Tuning an antibody against a DUF1330 protein

The antibody Fv studied here covers a helical stretch and an adjoining loop on a DUF1330 domain-containing protein from Alphaproteobacteria. All structures and binding effects described are inferred by computation, not observed in experiments.

Target sequence: MKGYWVCIYEKIHNEEKLKDYALKAKPAVEKFSGKFIIRGGKNRTNDGINSPRTVVVEFPDYNTAIECYDSKDYKEAHNILIGHAERHHQIVEGS

Starting antibody: VH: QVQLVQSGAEVKKPGASVKVSCKAFGYTFTNHGIHWVRQAPGQGLEWVGWIKRHRGKTNYAQKFQGRVTMTRDTSISTAYMELSRLRSDDTAVYYCARNEDRGNAMDIWGQGTMVTVSS VL: DIQMTQSPSSVSASVGDRVTIACRASESISTFLNWYQQRPGKAPQLLIYAAYVLQSGVPSRFSGSGSGTDFTLTINSLQPEDFATYYCQQSYDDPYTFGGGTKLEIK

Here is the predicted structure of the unmutated complex.
């Protein structure tokens, strides 16, 4: 069963910090064999809080998705974003 | 009401062991790691170790390696810290604290458990 | 282990004053620096995480700044409830070490 990062942005306060984060995050994710299958594509919010951006990353399994998030490389990338965006980031096991 | 509630004060003799409990309320226990931090009377805060949310993996400060064991029982949302071969300089208030991944910070603290080690 | 040095170890101030507390890391910790307040007889409480982000419910008179090795906590317009001990803590690498604390006392 695959593992997934599901990340739904609620607000983006600083687009340049998001860009800097994304540049550092991509190699950190790929180091764990993560594959971006949704990355800020066109979207429509039907219910709930409007979201300007959705990102979904697919990993080989749930544990690898967790290990990537907890890795030093990803934590350093993520820290660039803290305070500059609000998002729901969830790690889930696929079916 | 997110909170951590710790077991009561303990008085121990040198050489004994103590096991402090930390019960979580108001959140999904397995979504957060638990830190243990101690404070000797009149002294600052000292990090003891933590139990991570993923698979209950632990890491301890070098000073406590071989004397401390951190565990959890997810069926009752409770974390434990056991410290063995107690000595007088282990006398302290022991806190548990919830890890929050944003900033890797300790955002919710237990009330503390006084452990007194005396002959 | 990353060593955290706080200064001053104590400060005496009056209500309404502006107080600045410094924290220095022995190596770069990026912005992985948290601040805690501990009132006498109470557990610590998180004030600031990621060097500058206020925890929910913390008054705006508190602010944090810095990155790398040098960090500050600033309290503007000191209030009676702010007399406490303040700790910085690095969360870059375990062991997640604390500074020695700064005791803020009423003058």
């Amino acid at each position: 069963m695959k593992g997934y990062w599901v990340c739904i942005y609620e607000k983006i306060h600083n687009e340049e910090k998001l860009k800097d984060y994304a540049l550092k995050a991509k190699p950190a994710v790929e180091k764990f064999s993560g594959k971006f299958i949704i990355r800020g594509g066109k979207n429509r919010t039907n219910d709930g809080i409007n979201s300007p951006r959705t990102v979904v990353v697919e990993f080989p399994d749930y544990n690898t998705a967790i290990e990537c998030y907890d890795s030093k490389d990803y934590k350093e990338a993520h820290n660039i974003l803290i305070g500059h965006a609000e998002r729901h980031h969830q790690i889930v096991e696929g079916s | 009401q997110v909170q951590l509630v710790q077991s009561g004060a303990e008085v121990k003799k040198p050489g004994a062991s103590v096991k402090v409990s930390c019960k979580a309320f108001g959140y999904t226990f397995t979504n957060h790691g638990i830190h243990w931090v101690r404070q000797a009377p009149g002294q600052g805060l000292e990090w003891v170790g933590w139990i991570k949310r993923h698979r209950g993996k632990t890491n301890y400060a070098q000073k406590f390696q071989g004397r401390v064991t951190m565990t959890r029982d997810t069926s009752i949302s409770t974390a434990y810290m056991e410290l063995s071969r107690l000595r007088s300089d282990d006398t302290a208030v022991y806190y548990c604290a919830r890890n929050e991944d944003r900033g890797n910070a300790m955002d919710i603290w237990g009330q503390g458990t006084m452990v007194t080690v005396s002959s | 282990d990353i060593q955290m040095t706080q200064s001053p170890s104590s400060v005496s101030a009056s209500v309404g004053d502006r107080v600045t507390i410094a924290c220095r890391a022995s190596e770069s910790i990026s912005t992985f620096l948290n601040w805690y307040q501990q009132r006498p007889g109470k557990a610590p409480q998180l004030l600031i995480y990621a060097a500058y982000v206020l925890q929910s419910g913390v008054p705006s008179r508190f602010s944090g700044s810095g990155s790398g090795t040098d960090f500050t906590l600033t309290i503007n317009s000191l209030q009676p409830e702010d007399f406490a001990t303040y700790y910085c803590q690095q969360s870059y690498d375990d062991p997640y070490t604390f500074g020695g604390g700064t005791k803020l006392e009423i003058k």

The target's helical surface is rich in charges, including Asp70, Lys72, Lys75 and Glu76, while its loop offers hydrophobic Ile82. Antibody residues are labelled VH or VL, and numbering is sequential along each chain. Each mutant is made from, and compared with, the best design so far: the incumbent.

VL Phe32 rests against target Lys75, Glu76 and Asn79. What does VL p.Phe32Thr do?

Result: The mutant is predicted to bind far more weakly and cannot be placed reliably on the target. Threonine is probably too small to replace the ring's broad surface.

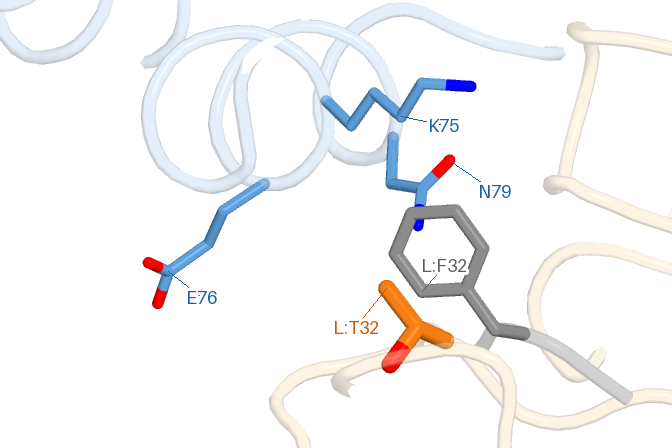
VL p.Phe32Thr beside target Lys75, Glu76 and Asn79, with the old side chain gray, the new one orange and target residues blue. Only one of the repeated predictions is pictured each time, with dashes for its possible hydrogen bonds; the description keeps to bonds found in a majority of the models.

VH Arg102 grazes target Ile82, and VL Ser30 has no steady contact. How does VH p.Arg102Trp + VL p.Ser30Tyr fare?

Result: It comes out far behind in the prediction, with no dependable pose. Either bulky ring might crowd the interface.

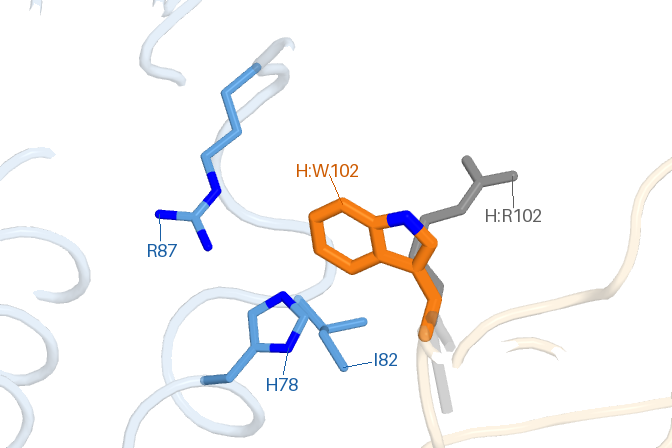
VH p.Arg102Trp with target His78, Ile82 and Arg87.

VL Ala50 touches target Ile82, while VL Tyr92 lies against target Lys72 and Glu76, hydrogen bonding to the latter. What follows from VL p.Ser30Lys + p.Ala50Val + p.Tyr92Leu?

Result: Predicted binding is much worse, and the pose is uncertain. Losing the tyrosine's contacts is a plausible cause, though no mutation is isolated.

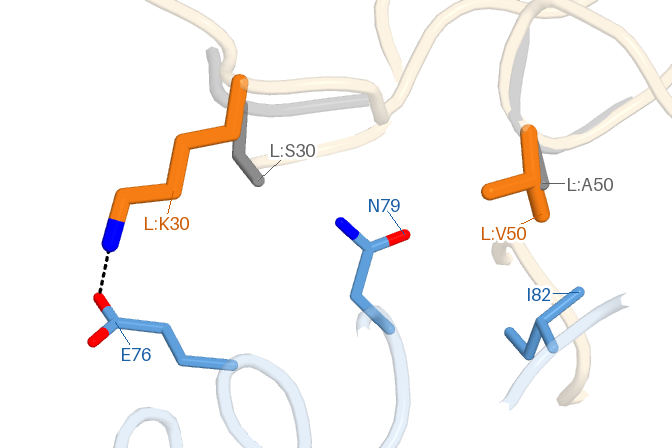
VL p.Ala50Val + p.Ser30Lys with target Glu76, Asn79 and Ile82.

Return to the ring beside target Lys75, Glu76 and Asn79. What about a purely hydrophobic replacement, VL p.Phe32Val?

Result: This is predicted to diminish binding greatly, leaving no trustworthy pose. Hydrophobicity without the ring's size and shape seems insufficient.

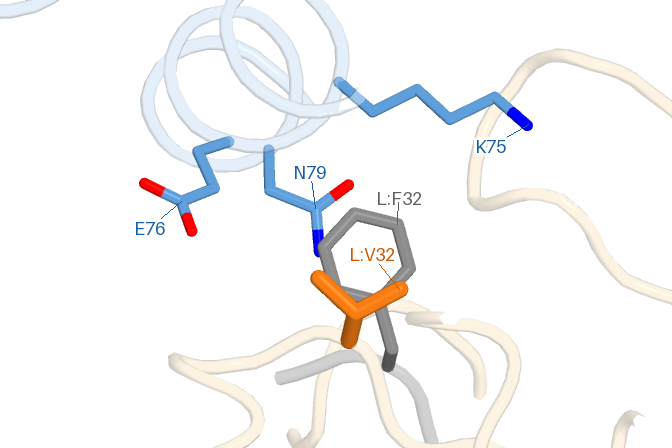
VL p.Phe32Val with target Lys75, Glu76 and Asn79.

Target Ile82 meets VL Val53 and, faintly, VH Arg102. What happens with VH p.Arg102Gln + VL p.Val53Glu?

Result: The pair is predicted to be severely damaging, and its contacts are unresolved. A carboxylate may suit the isoleucine poorly, although the VH mutation could contribute.

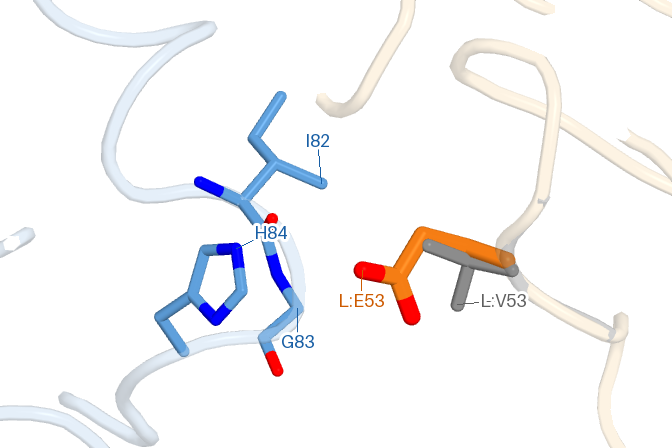
VL p.Val53Glu, overlaid on the incumbent's pose, with target Ile82, Gly83 and His84.

VL Tyr52 hydrogen bonds to target His84 and the backbone of target Ile82. What if VL p.Tyr52Phe removes its hydroxyl?

Result: The mutation is predicted to be tolerated, with binding about unchanged, so the starting design remains the incumbent. The ring now sits against target Gly83 and His84, perhaps offsetting the lost bonds.

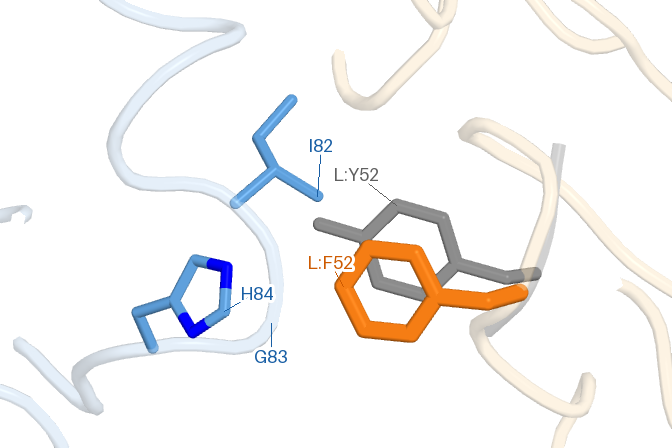
VL p.Tyr52Phe with target Ile82, Gly83 and His84.

VH Arg53 forms a salt bridge with target Asp70. How does VH p.Arg53Lys, which keeps the charge, compare?

Result: It is predicted to bind worse, with no reliable placement. Arginine's reach and forked hydrogen-bonding group may matter beyond its charge.

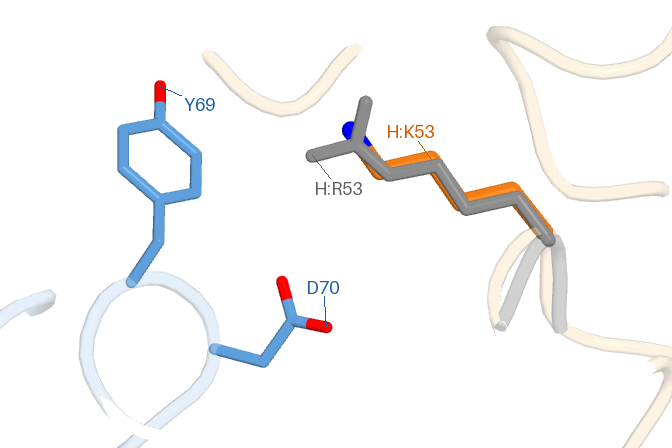
VH p.Arg53Lys with target Tyr69 and Asp70.

VL Thr31 hydrogen bonds to target Asn79, and VL Asp93 makes a salt bridge with target Lys72. What comes of VL p.Thr31Gln + p.Asp93Trp?

Result: The mutant falls far behind in the prediction and lacks a settled pose. Tryptophan cannot keep the salt bridge, and glutamine may misplace the hydrogen bond.

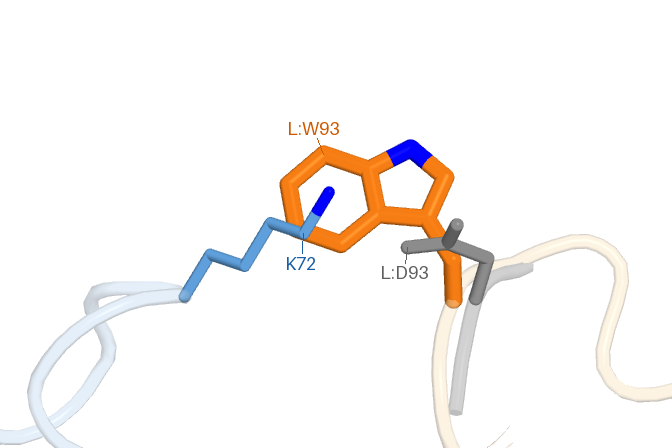
VL p.Asp93Trp with target Lys72.

VL Thr31, Tyr92 and Asp93 together engage target Asn79, Glu76 and Lys72. Where does VL p.Thr31Ile + p.Tyr92Asn + p.Asp93Glu land?

Result: Much weaker binding is predicted, with the geometry in doubt. The negative charge survives, but losing a hydroxyl and an aromatic ring could be costly.

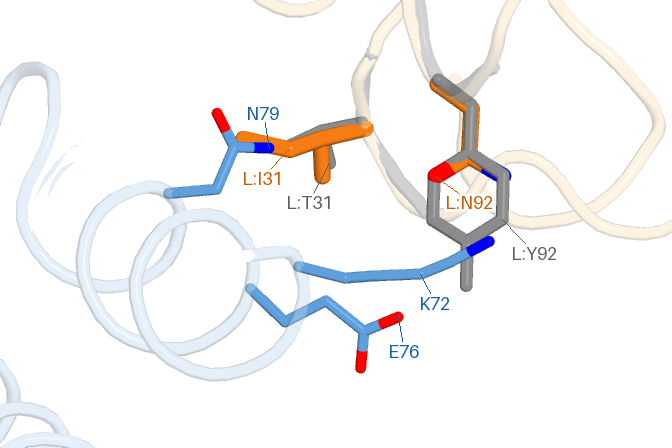
VL p.Tyr92Asn + p.Thr31Ile, overlaid on the incumbent's pose, with target Lys72, Glu76 and Asn79.

VH Phe29, VH His32 and VL Ser91 have no lasting target contacts. What should we expect from VH p.Phe29Ile + VH p.His32Tyr + VL p.Ser91Gly?

Result: The combination is predicted to bind worse and has no clear pose. Contacts do not explain this; these residues may support the antibody's loops.

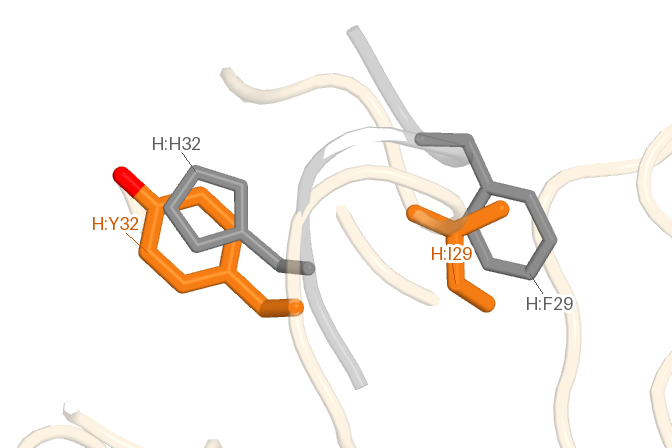
VH p.Phe29Ile + p.His32Tyr, with no target residue near enough to draw.

VH Asn104 and VL Ser30 also lack steady contacts, whereas VL Tyr52 bonds to the target's loop. What about VH p.Asn104Tyr + VL p.Ser30Gly + VL p.Tyr52Phe?

Result: This mutant is predicted to bind more tightly and becomes the incumbent. VH Tyr104 leans on target Lys75, which gains hydrogen bonds with VL Tyr96 and the backbones of VL Ser91 and Tyr92. VL Phe52 meets target Gly83 and His84, VL Gly30 has no steady partner, and VH His54 leaves target Asn63. Since VL p.Tyr52Phe alone is neutral, enclosing the lysine is an attractive explanation, but the glycine may also help.

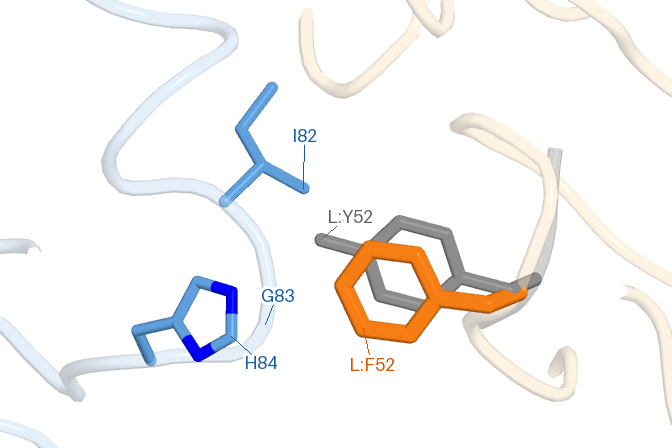
VL p.Tyr52Phe with target Ile82, Gly83 and His84.

VH Arg53, His54 and Tyr104 now contact target Asp70, Ile66 and Lys75, respectively. What does VH p.Arg53Lys + p.His54Asp + p.Tyr104Asn do?

Result: It is predicted to diminish binding sharply, and no pose is secure. The lysine swap, the lost tyrosine and a new acid near an acidic patch could all contribute.

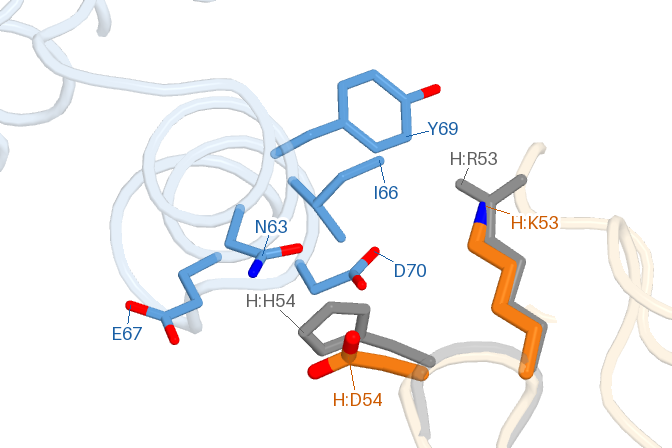
VH p.His54Asp + p.Arg53Lys with target Asn63, Ile66, Glu67, Tyr69 and Asp70.

VH Glu100 has no steady partner on the target. Does VH p.Glu100Ser matter?

Result: It is predicted to boost binding and is carried forward. Serine makes no steady contact either, but VH His54 reaches target Glu67, and VH Asp101 gains a hydrogen bond to target Tyr69 while no longer sitting close to the like-charged target Asp70. Reduced repulsion is a likely reason.

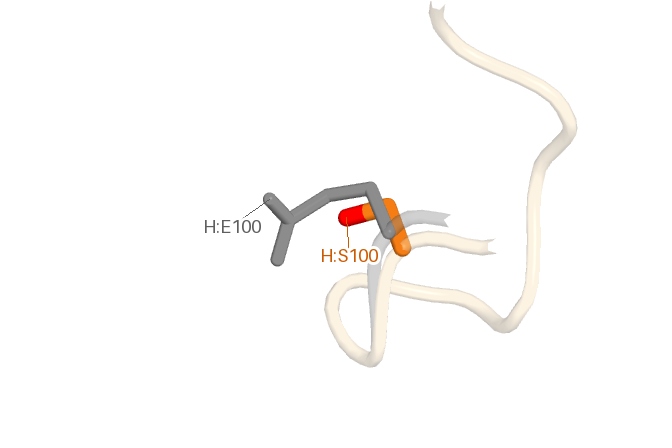
VH p.Glu100Ser, with no target residue near enough to draw.

In this incumbent, VL Phe32 still covers target Lys75, Glu76 and Asn79. How does VL p.Phe32Val fare here?

Result: It comes out behind in the prediction. Valine keeps target Lys75 and Asn79 but misses Glu76. VH His54 shifts from target Glu67 to Tyr62 and Asn63, and salt bridges vanish between VH Arg53 and target Asp70 and between VH Arg55 and target Glu67. The ring may therefore help orient the whole antibody.

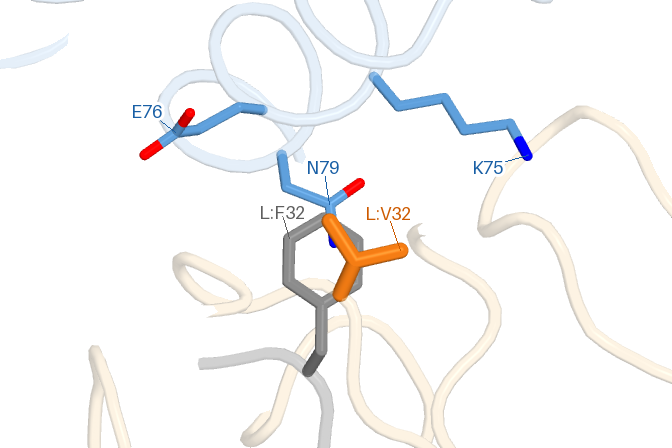
VL p.Phe32Val with target Lys75, Glu76 and Asn79.

The framework residue VL Tyr49 touches target Ile82. What is the effect of VL p.Tyr49Ala?

Result: Predicted binding is about level, and the incumbent stays. Alanine loses the contact, but VL Ala50 and Val53 may cover the isoleucine adequately.

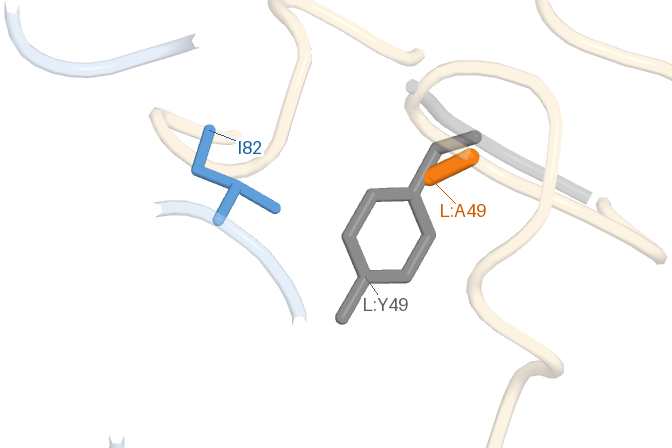
VL p.Tyr49Ala with target Ile82.

VH Asp101 lies against target Tyr69 and hydrogen bonds to it. What happens with VH p.Asp101Asn?

Result: The mutation is predicted to be advantageous and joins the incumbent. Asparagine makes a backbone hydrogen bond to target Tyr69, and VH His54 regains target Asn63. Removing a negative charge in the neighborhood of target Asp70 probably helps.

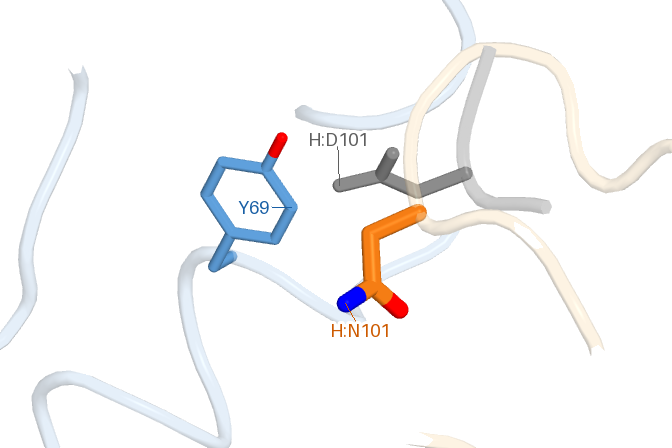
VH p.Asp101Asn with target Tyr69.

VH Arg55 pairs with target Glu67, while VH Arg102 only brushes target His78 and Ile82. How does VH p.Arg55Lys + p.Arg102Met compare?

Result: It comes out ahead in the prediction and takes over as incumbent. VH Lys55 keeps the salt bridge and VH Met102 settles against target Ile82, although VH Asn101 loses its bond to target Tyr69. Flexible, nonpolar methionine plausibly suits the isoleucine, but neither mutation is tested alone.

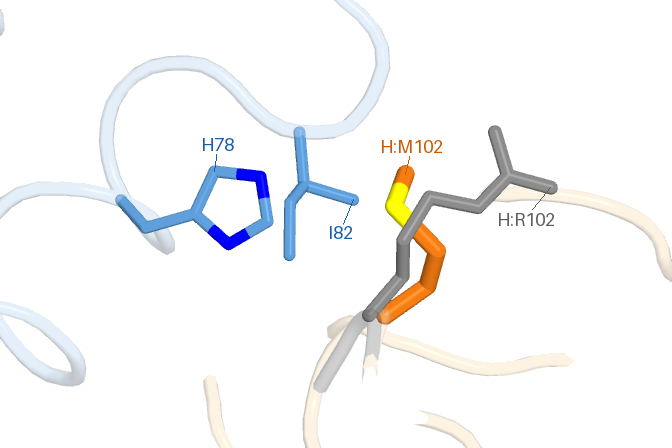
VH p.Arg102Met with target His78 and Ile82.

This incumbent is the best design overall, predicted to bind far better than the start and with a confidently modelled interface. It carries VH p.Arg55Lys + p.Glu100Ser + p.Asp101Asn + p.Arg102Met + p.Asn104Tyr and VL p.Ser30Gly + p.Tyr52Phe.

Final antibody: VH: QVQLVQSGAEVKKPGASVKVSCKAFGYTFTNHGIHWVRQAPGQGLEWVGWIKRHKGKTNYAQKFQGRVTMTRDTSISTAYMELSRLRSDDTAVYYCARNSNMGYAMDIWGQGTMVTVSS VL: DIQMTQSPSSVSASVGDRVTIACRASESIGTFLNWYQQRPGKAPQLLIYAAFVLQSGVPSRFSGSGSGTDFTLTINSLQPEDFATYYCQQSYDDPYTFGGGTKLEIK

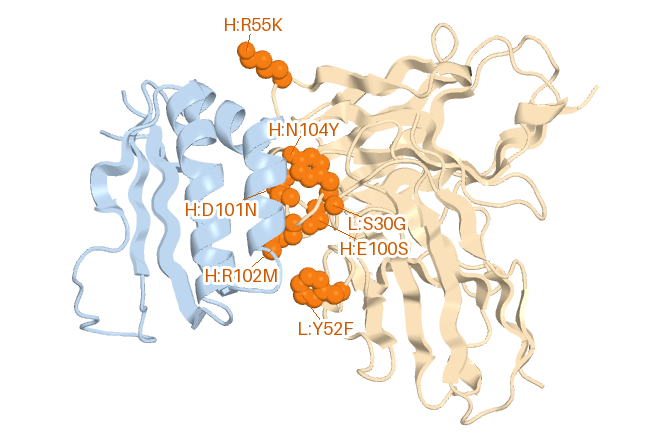
The final complex, target pale blue and antibody pale orange, with side chains that differ from the start as orange spheres.

What, then, does this target want? At its Asp70 and Glu67, the predictions favor arginine at VH 53, a positive side chain at VH 55 and histidine between them, with neutral residues at VH 100 and 101. Around target Lys75 and Glu76, they favor aromatic rings, most clearly VL Phe32 and, on evidence from combined mutations, VL Tyr92 and VH Tyr104. The best design also keeps VL Asp93 for target Lys72 and VL Thr31 for target Asn79.

At target Ile82, the predictions favor nonpolar company from VL Ala50, VL Val53 and VH Met102, while the VL Tyr49 ring and VL Tyr52 hydroxyl each appear dispensable. They argue against shrinking VL Phe32 or swapping VH Arg53 for lysine and, less directly, against placing acids beside the target's acidic patch or its Ile82.